Substitutions in a nanobody designed against CbpM

Target, the chaperone modulatory protein CbpM from Alphaproteobacteria: MSRHYTVRETLVAVPDLSSGQLDRYIRVGVVRPISSAEGPVFREIDIARLSLLVDLTEGFALDDEALGLVMSLLDQLHGARADMRAMLDAVAQEPAETRARLSRAIHEIRVVVRR

Starting binder, a 126-residue nanobody (VHH): QVQLQESGGGLVQPGGSLRLSCAASGFTFSDHFMYWVRQAPEKGLEWVSTILGSSDVIYYKDSVKGRFTVSRDNAKNTLYLQMNSLKPEDAAQYYCAKDSEDEKKKFHGSPDGLYRGQGTQVTVSS

Here is the predicted structure of the unmutated complex.
Amino acid sequence: MSRHYTVRETLVAVPDLSSGQLDRYIRVGVVRPISSAEGPVFREIDIARLSLLVDLTEGFALDDEALGLVMSLLDQLHGARADMRAMLDAVAQEPAETRARLSRAIHEIRVVVRR
Amino acid sequence: QVQLQESGGGLVQPGGSLRLSCAASGFTFSDHFMYWVRQAPEKGLEWVSTILGSSDVIYYKDSVKGRFTVSRDNAKNTLYLQMNSLKPEDAAQYYCAKDSEDEKKKFHGSPDGLYRGQGTQVTVSS
């Protein structure tokens, strides 16, 4: 069960985040609060996302389209890593012989693809 | 020193309309997310809507979507709630609210950290 943060709690949890920046990130769609009985709230993963957004927009002059693209690419990367972790966890439950065969097969595929 | 003063409440027939106003002072209005909340007799405080400082993003409780419209005028430090197609279940004391920033003023807001005004009564007659 994840903790939820109100708008005020979010602004406290991300100390470099201003209300105006949060407004922009929501408008652009790069962060999406959850509706609750108390209004919009943010998940713990959203707090980490906002910290990154602040760092990116202070480091680069990104327009809204570019900001959206960067965050979409990061989401795809995190998704791919999560999928890979799930596959590795499933493989870890297999006998050692099966794990060794899969490791060799993956290595062979990577050698061919790099050609 | 923070003050929120609601007005515009009254008695209306089902299907009728009312426009509430909230005059704000003592803080930088445009920097704050603003809220409408309401309380019916014998009920807890209920969230109605939230509007961001830019006025571009607005959230509504599902039961009022399409009937209520919130807006703000940052130049006049005023929050508005246009209520259309009013129903008996909308009858309540309506409060303008903001996130609490000051522990001394927290008792004027909801237990959830909102600072609210004294409210304005909306009554929907059958």

The site on CbpM included helical residues (Val7, Arg8, Ser19, Leu22, Asp23, Ile26) and loop residues (Pro33, Ala37 to Pro40). The starting binder met the helices through its three complementarity-determining regions (CDRs), and the loop residues through CDR2 and framework Trp47. Numbering is sequential along each chain, not by an antibody scheme. All structures and binding effects were computed; none were measured. Each candidate was made from, and compared with, the best design so far, called the working design.

Candidate 1. Under three CDR2 substitutions, leucine 52 to tyrosine, serine 54 to lysine and tyrosine 59 to tryptophan, predicted affinity moved downward. Leu52 had rested against target Asp23 and Ile26, the Ser54 backbone had hydrogen-bonded to Asp23, and Tyr59 had covered target Pro33 and Pro40. The candidate could not be placed reliably. Three larger side chains may have crowded the interface.

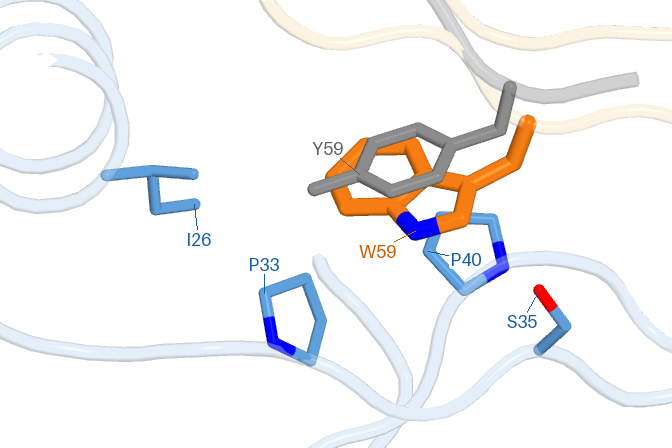
Tyrosine 59 to tryptophan near target Ile26, Pro33, Ser35 and Pro40, with the old side chain gray, the new one orange and target residues blue. Only one of the repeated predictions is pictured each time, with dashes for its possible hydrogen bonds; the text counts only contacts that most of the models share.

Candidate 2. Carrying tyrosine 59 to glutamine alone, the binder formed a weaker predicted interaction than the working design. No dependable pose emerged. Aromatic rings stack well against prolines, so glutamine probably lacked the flat face that tyrosine had offered target Pro33 and Pro40.

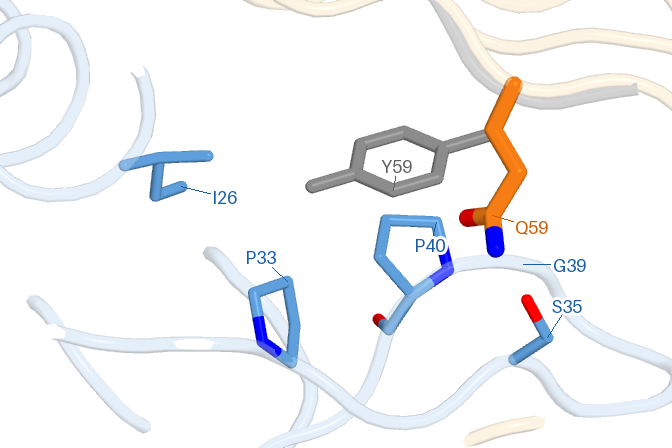
Tyrosine 59 to glutamine, overlaid on the earlier pose, with target Ile26, Pro33, Ser35, Gly39 and Pro40.

Candidate 3. Leucine 52 to asparagine seemed to hurt predicted binding. Leucine had lain against target Asp23 and Ile26, whereas the new complex was too uncertain to interpret. A polar amide was plausibly a poor neighbor for the nonpolar Ile26.

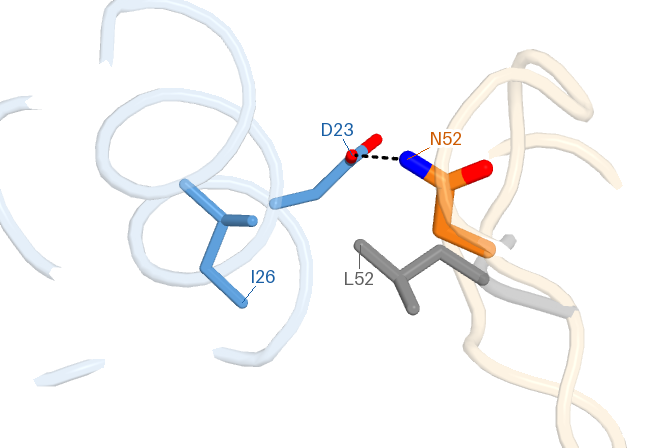
Leucine 52 to asparagine, with target Asp23 and Ile26.

Candidate 4. Binding after serine 54 to aspartate was predicted to be weaker. The original hydrogen bond to target Asp23 had used the binder's backbone, which aspartate could in principle also supply. No reliable pose was obtained, but repulsion between the two carboxylates was a possible cause.

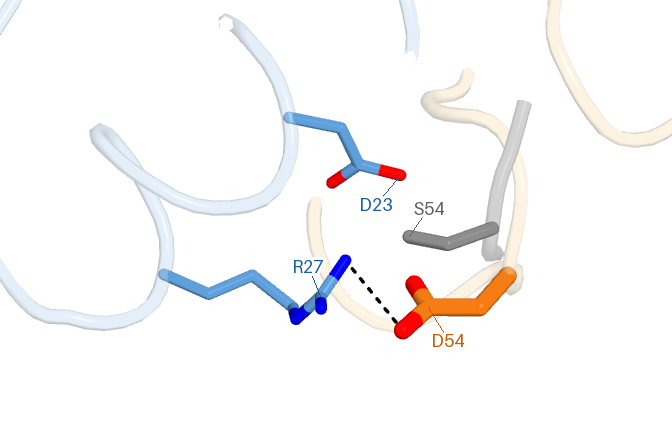
Serine 54 to aspartate, with target Asp23 and Arg27.

Candidate 5. For the variant combining phenylalanine 33 to methionine, threonine 50 to valine and serine 100 to tryptophan, computed affinity fell. Phe33 in CDR1 had contacted target Val7 and Leu22, Thr50 in CDR2 had met target Pro40, and the backbone of Ser100 in CDR3 had hydrogen-bonded to target Arg8. The new arrangement was uncertain, and no single substitution could be blamed.

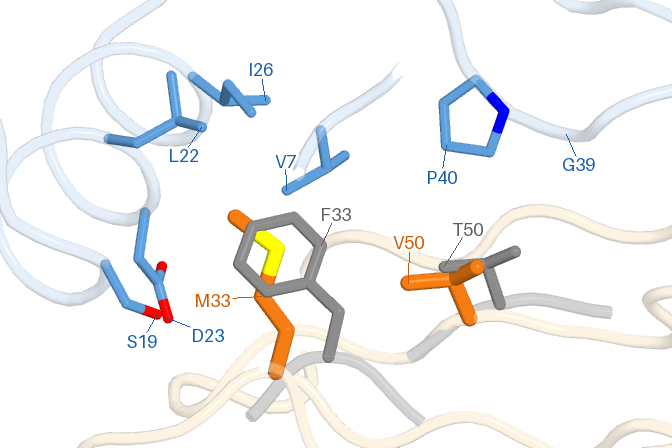
Phenylalanine 33 to methionine and threonine 50 to valine, with target Val7, Ser19, Leu22, Asp23, Ile26, Gly39 and Pro40.

Candidate 6. Phenylalanine 33 to threonine amounted to a predicted loss for binding. The candidate had no well-defined position on the target. Small, polar threonine probably could not cover the hydrophobic patch of target Val7 and Leu22 as the phenyl ring had.

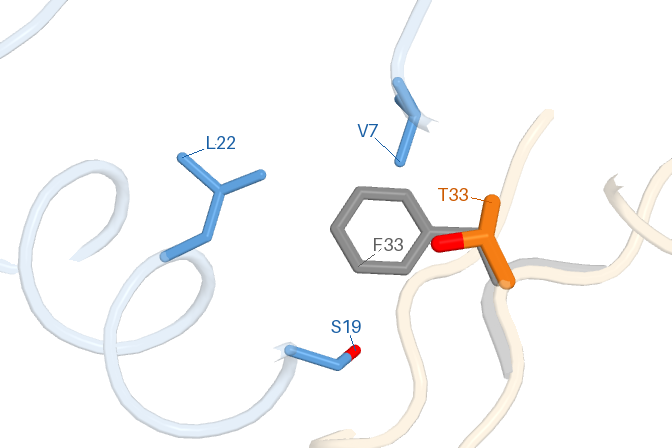
Phenylalanine 33 to threonine, overlaid on the earlier pose, with target Val7, Ser19 and Leu22.

Candidate 7. Under glycine 53 to glutamate, serine 54 to asparagine, valine 57 to glycine and tyrosine 59 to glutamate, modelled affinity moved downward. In CDR2, Gly53 and Ser54 had adjoined target Asp23, Val57 had met target Ile26, and Tyr59 had covered the two prolines. The new contacts were unresolved. Lost nonpolar surface and added negative charge near Asp23 could both have contributed.

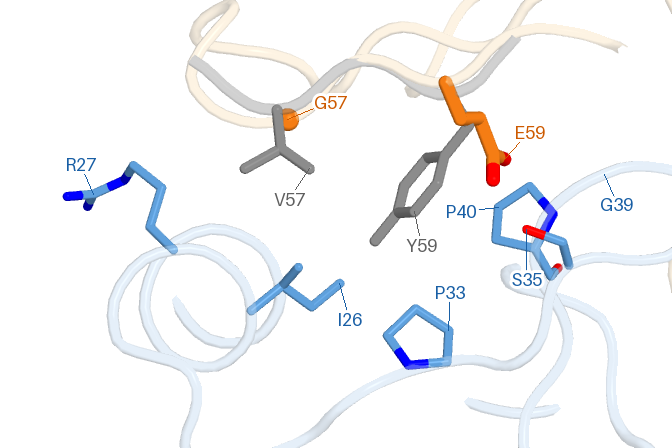
Tyrosine 59 to glutamate and valine 57 to glycine, overlaid on the earlier pose, with target Ile26, Arg27, Pro33, Ser35, Gly39 and Pro40.

Candidate 8. Carrying tyrosine 35 to methionine, threonine 50 to asparagine, valine 57 to glutamate and glutamate 101 to tyrosine, the nanobody was expected to bind more weakly than the working design. Tyr35 (CDR1) and Glu101 (CDR3) had only grazed target Val7 and Arg8, respectively, while Thr50 and Val57 had sat against target Pro40 and Ile26. No trustworthy pose resulted. More polar side chains may have suited those last two nonpolar partners poorly.

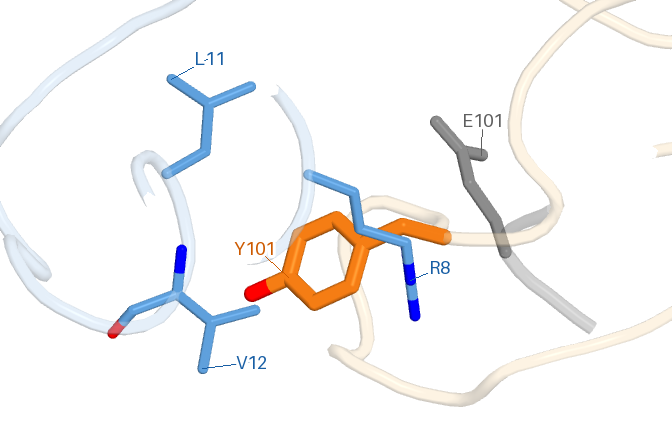
Glutamate 101 to tyrosine, overlaid on the earlier pose, with target Arg8, Leu11 and Val12.

Candidate 9. Binding after glycine 53 to leucine was predicted to be far stronger. Glycine had scarcely reached target Asp23; leucine lay against target Ser19 and Asp23 and hydrogen-bonded to Asp23 through its backbone. The binder shifted, and its Ser54 lost the backbone bond to Asp23. The added side chain probably filled vacant space along the helix. This candidate replaced the starting sequence as the working design.

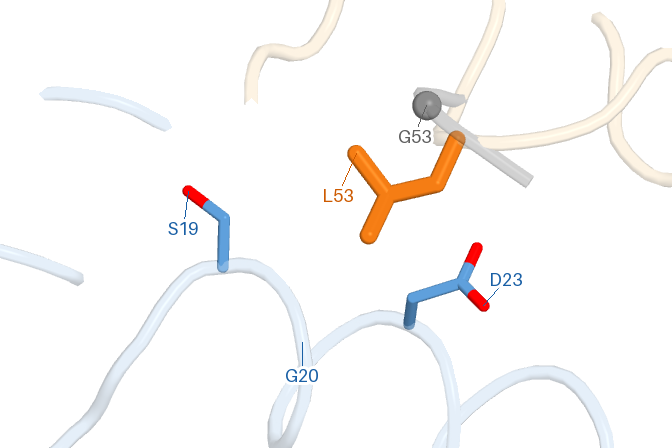
Glycine 53 to leucine, with target Ser19, Gly20 and Asp23.

Candidate 10. For the variant with leucine 52 to alanine, valine 57 to isoleucine, serine 100 to leucine and phenylalanine 107 to valine, predicted affinity rose. Ala52 gave up target Ile26 and only brushed Asp23. Val57 had by then been resting on target Arg27, and Ile57 reached Asp23 and Ile26 as well, perhaps compensating. Position 100 touched target Arg8 only lightly before and after, and position 107 made no lasting contact. The pose shifted again, and binder Lys104 now lay against target Leu11 and hydrogen-bonded to the backbones of Leu11 and Leu17. Individual contributions could not be separated, and all four substitutions were carried forward.

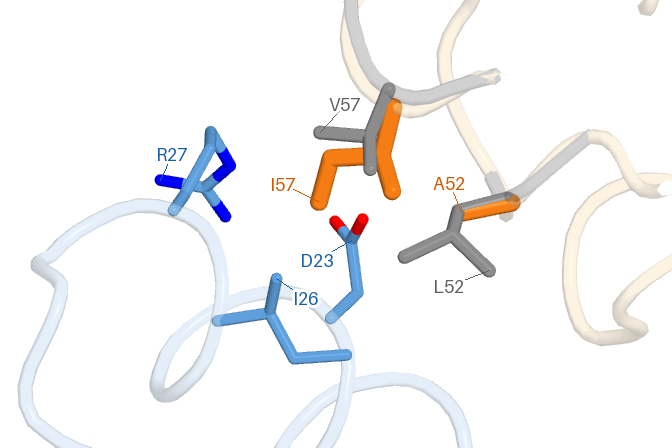
Valine 57 to isoleucine and leucine 52 to alanine, with target Asp23, Ile26 and Arg27.

Candidate 11. Together, tyrosine 35 to arginine, leucine 53 to glutamate, tyrosine 59 to glycine and glycine 113 to serine seemed to hurt predicted binding severely. Leu53 had covered target Ser19 and Asp23, and Tyr59 the two prolines, while Tyr35 and Gly113 had made marginal contacts around target Arg8. The complex became poorly defined. Likely causes included the removal of two packing side chains and the placement of like charges near Asp23 and Arg8.

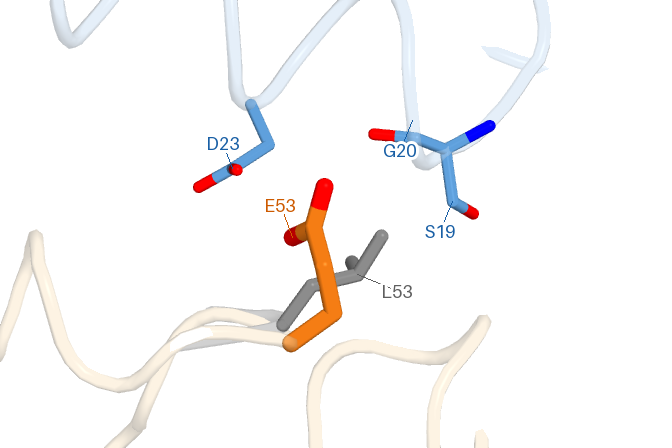
Leucine 53 to glutamate, overlaid on the earlier pose, with target Ser19, Gly20 and Asp23.

Candidate 12. Phenylalanine 33 to tryptophan represented a loss for computed binding. Tryptophan kept the contacts with target Val7, Ser19 and Leu22, reached Ile26, and added a hydrogen bond to the Ser19 backbone. These contacts did not explain the result; a more extensive interface was no guarantee of a better prediction.

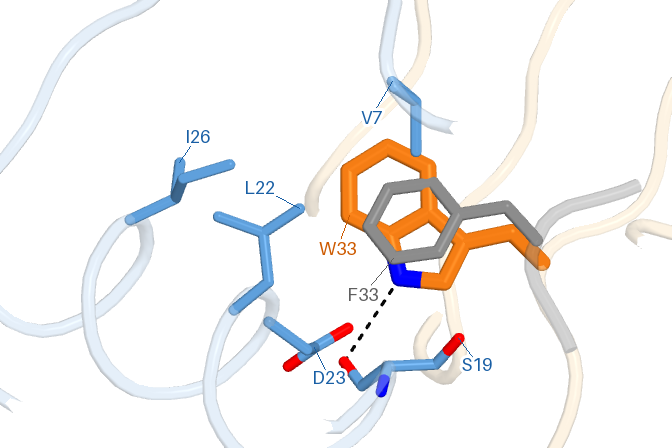
Phenylalanine 33 to tryptophan, with target Val7, Ser19, Leu22, Asp23 and Ile26.

Candidate 13. Under phenylalanine 33 to asparagine, isoleucine 57 to alanine and tyrosine 59 to methionine, predicted affinity moved sharply downward. The original side chains had covered three target patches, around Leu22, Ile26 and Pro40, respectively. Their replacements could not be positioned with confidence. Removing two rings and shortening the isoleucine probably stripped away much of the nonpolar packing at once.

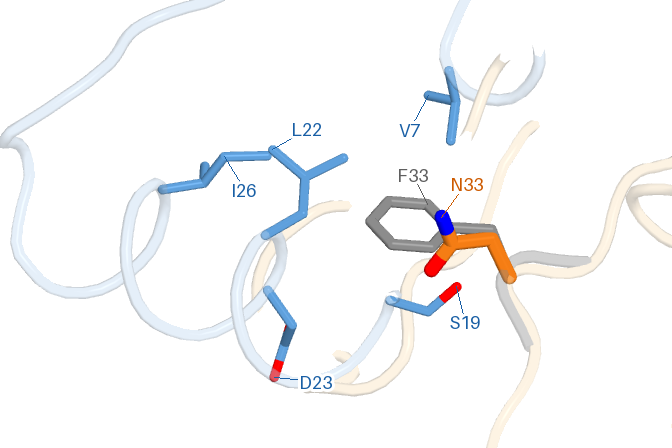
Phenylalanine 33 to asparagine, overlaid on the earlier pose, with target Val7, Ser19, Leu22, Asp23 and Ile26.

Candidate 14. Carrying glutamate 101 to aspartate, the binder formed a predicted interaction that roughly matched that of the working design. Neither acidic side chain engaged the target consistently. Binder Lys104 lost its hydrogen bond to the target Leu11 backbone, suggesting that this bond contributed little. The substitution was not retained.

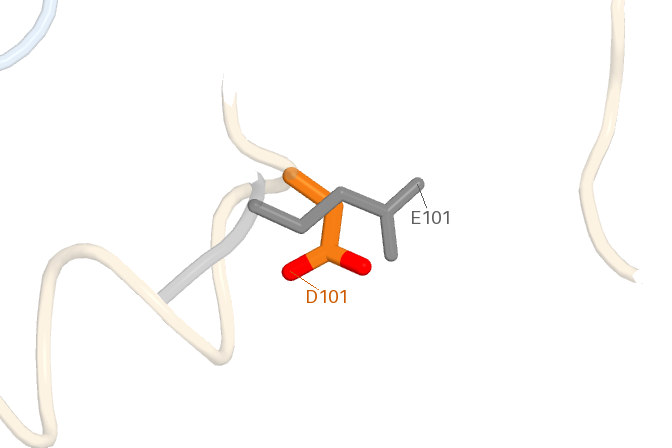
Glutamate 101 to aspartate, with no target residue close enough to be drawn.

Candidate 15. Three CDR3 substitutions, aspartate 102 to leucine, lysine 104 to aspartate and lysine 106 to aspartate, seemed to help predicted binding. Asp102 had lacked a stable partner, whereas Leu102 lightly touched target Arg8 and Val12. Position 104 lost its contacts with target Leu11 and Leu17, and position 106 remained unengaged. The backbone of binder Leu100 gained a hydrogen bond to Arg8. A more negative CDR3 may have settled more readily against this arginine, although no substitution was tested alone. All three were retained.

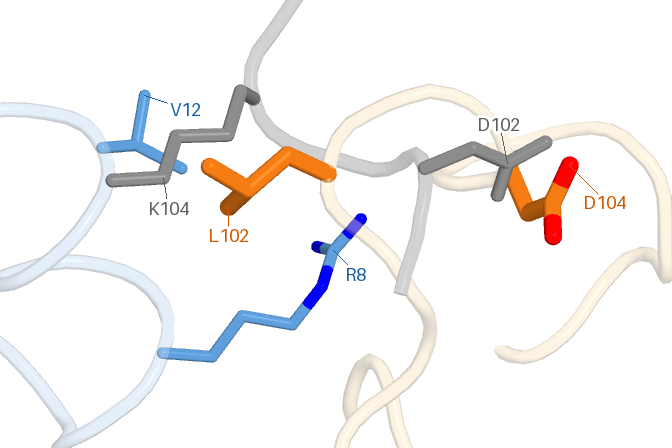
Lysine 104 to aspartate and aspartate 102 to leucine, with the old binder overlaid on the new pose beside target Arg8 and Val12.

Candidate 15 was the best design overall, with a confidently modelled interface and far stronger predicted binding than the start. It combined the substitutions of candidates 9, 10 and 15.

Final sequence: QVQLQESGGGLVQPGGSLRLSCAASGFTFSDHFMYWVRQAPEKGLEWVSTIALSSDIIYYKDSVKGRFTVSRDNAKNTLYLQMNSLKPEDAAQYYCAKDLELEDKDVHGSPDGLYRGQGTQVTVSS

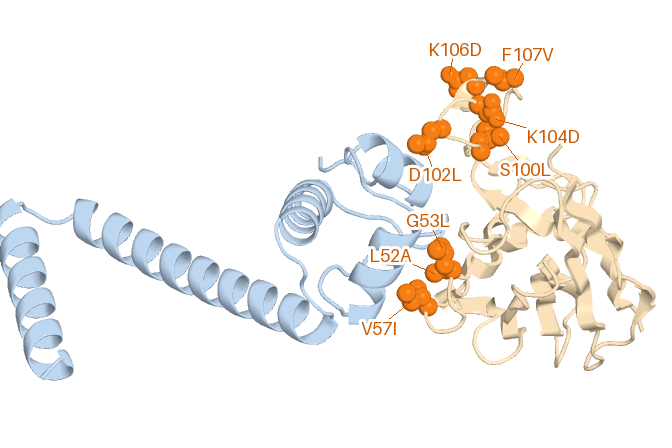
The whole final complex, with the target pale blue, the binder pale orange and side chains that differ from the start as orange spheres.

The predictions favored a largely nonpolar binder surface, supported by backbone hydrogen bonds to target Asp23 and Arg8. The clearest preference was for leucine over glycine at binder position 53, against target Ser19 and Asp23. Position 33 favored phenylalanine on target Val7, Ser19 and Leu22, and position 59 favored tyrosine on target Pro33 and Pro40. Binder Trp47 and Thr50 completed the contact around Pro40, although neither was varied alone. With support only from combined substitutions, the predictions also favored isoleucine at 57 across target Asp23, Ile26 and Arg27, alanine at 52, and a CDR3 presenting Asp99 and Leu100 to target Arg8. They disfavored acidic side chains at 53 or 54 near target Asp23 (tested alone only at 54), asparagine at 52, smaller polar replacements for the rings at 33 and 59, and the bulkier tryptophan at 33.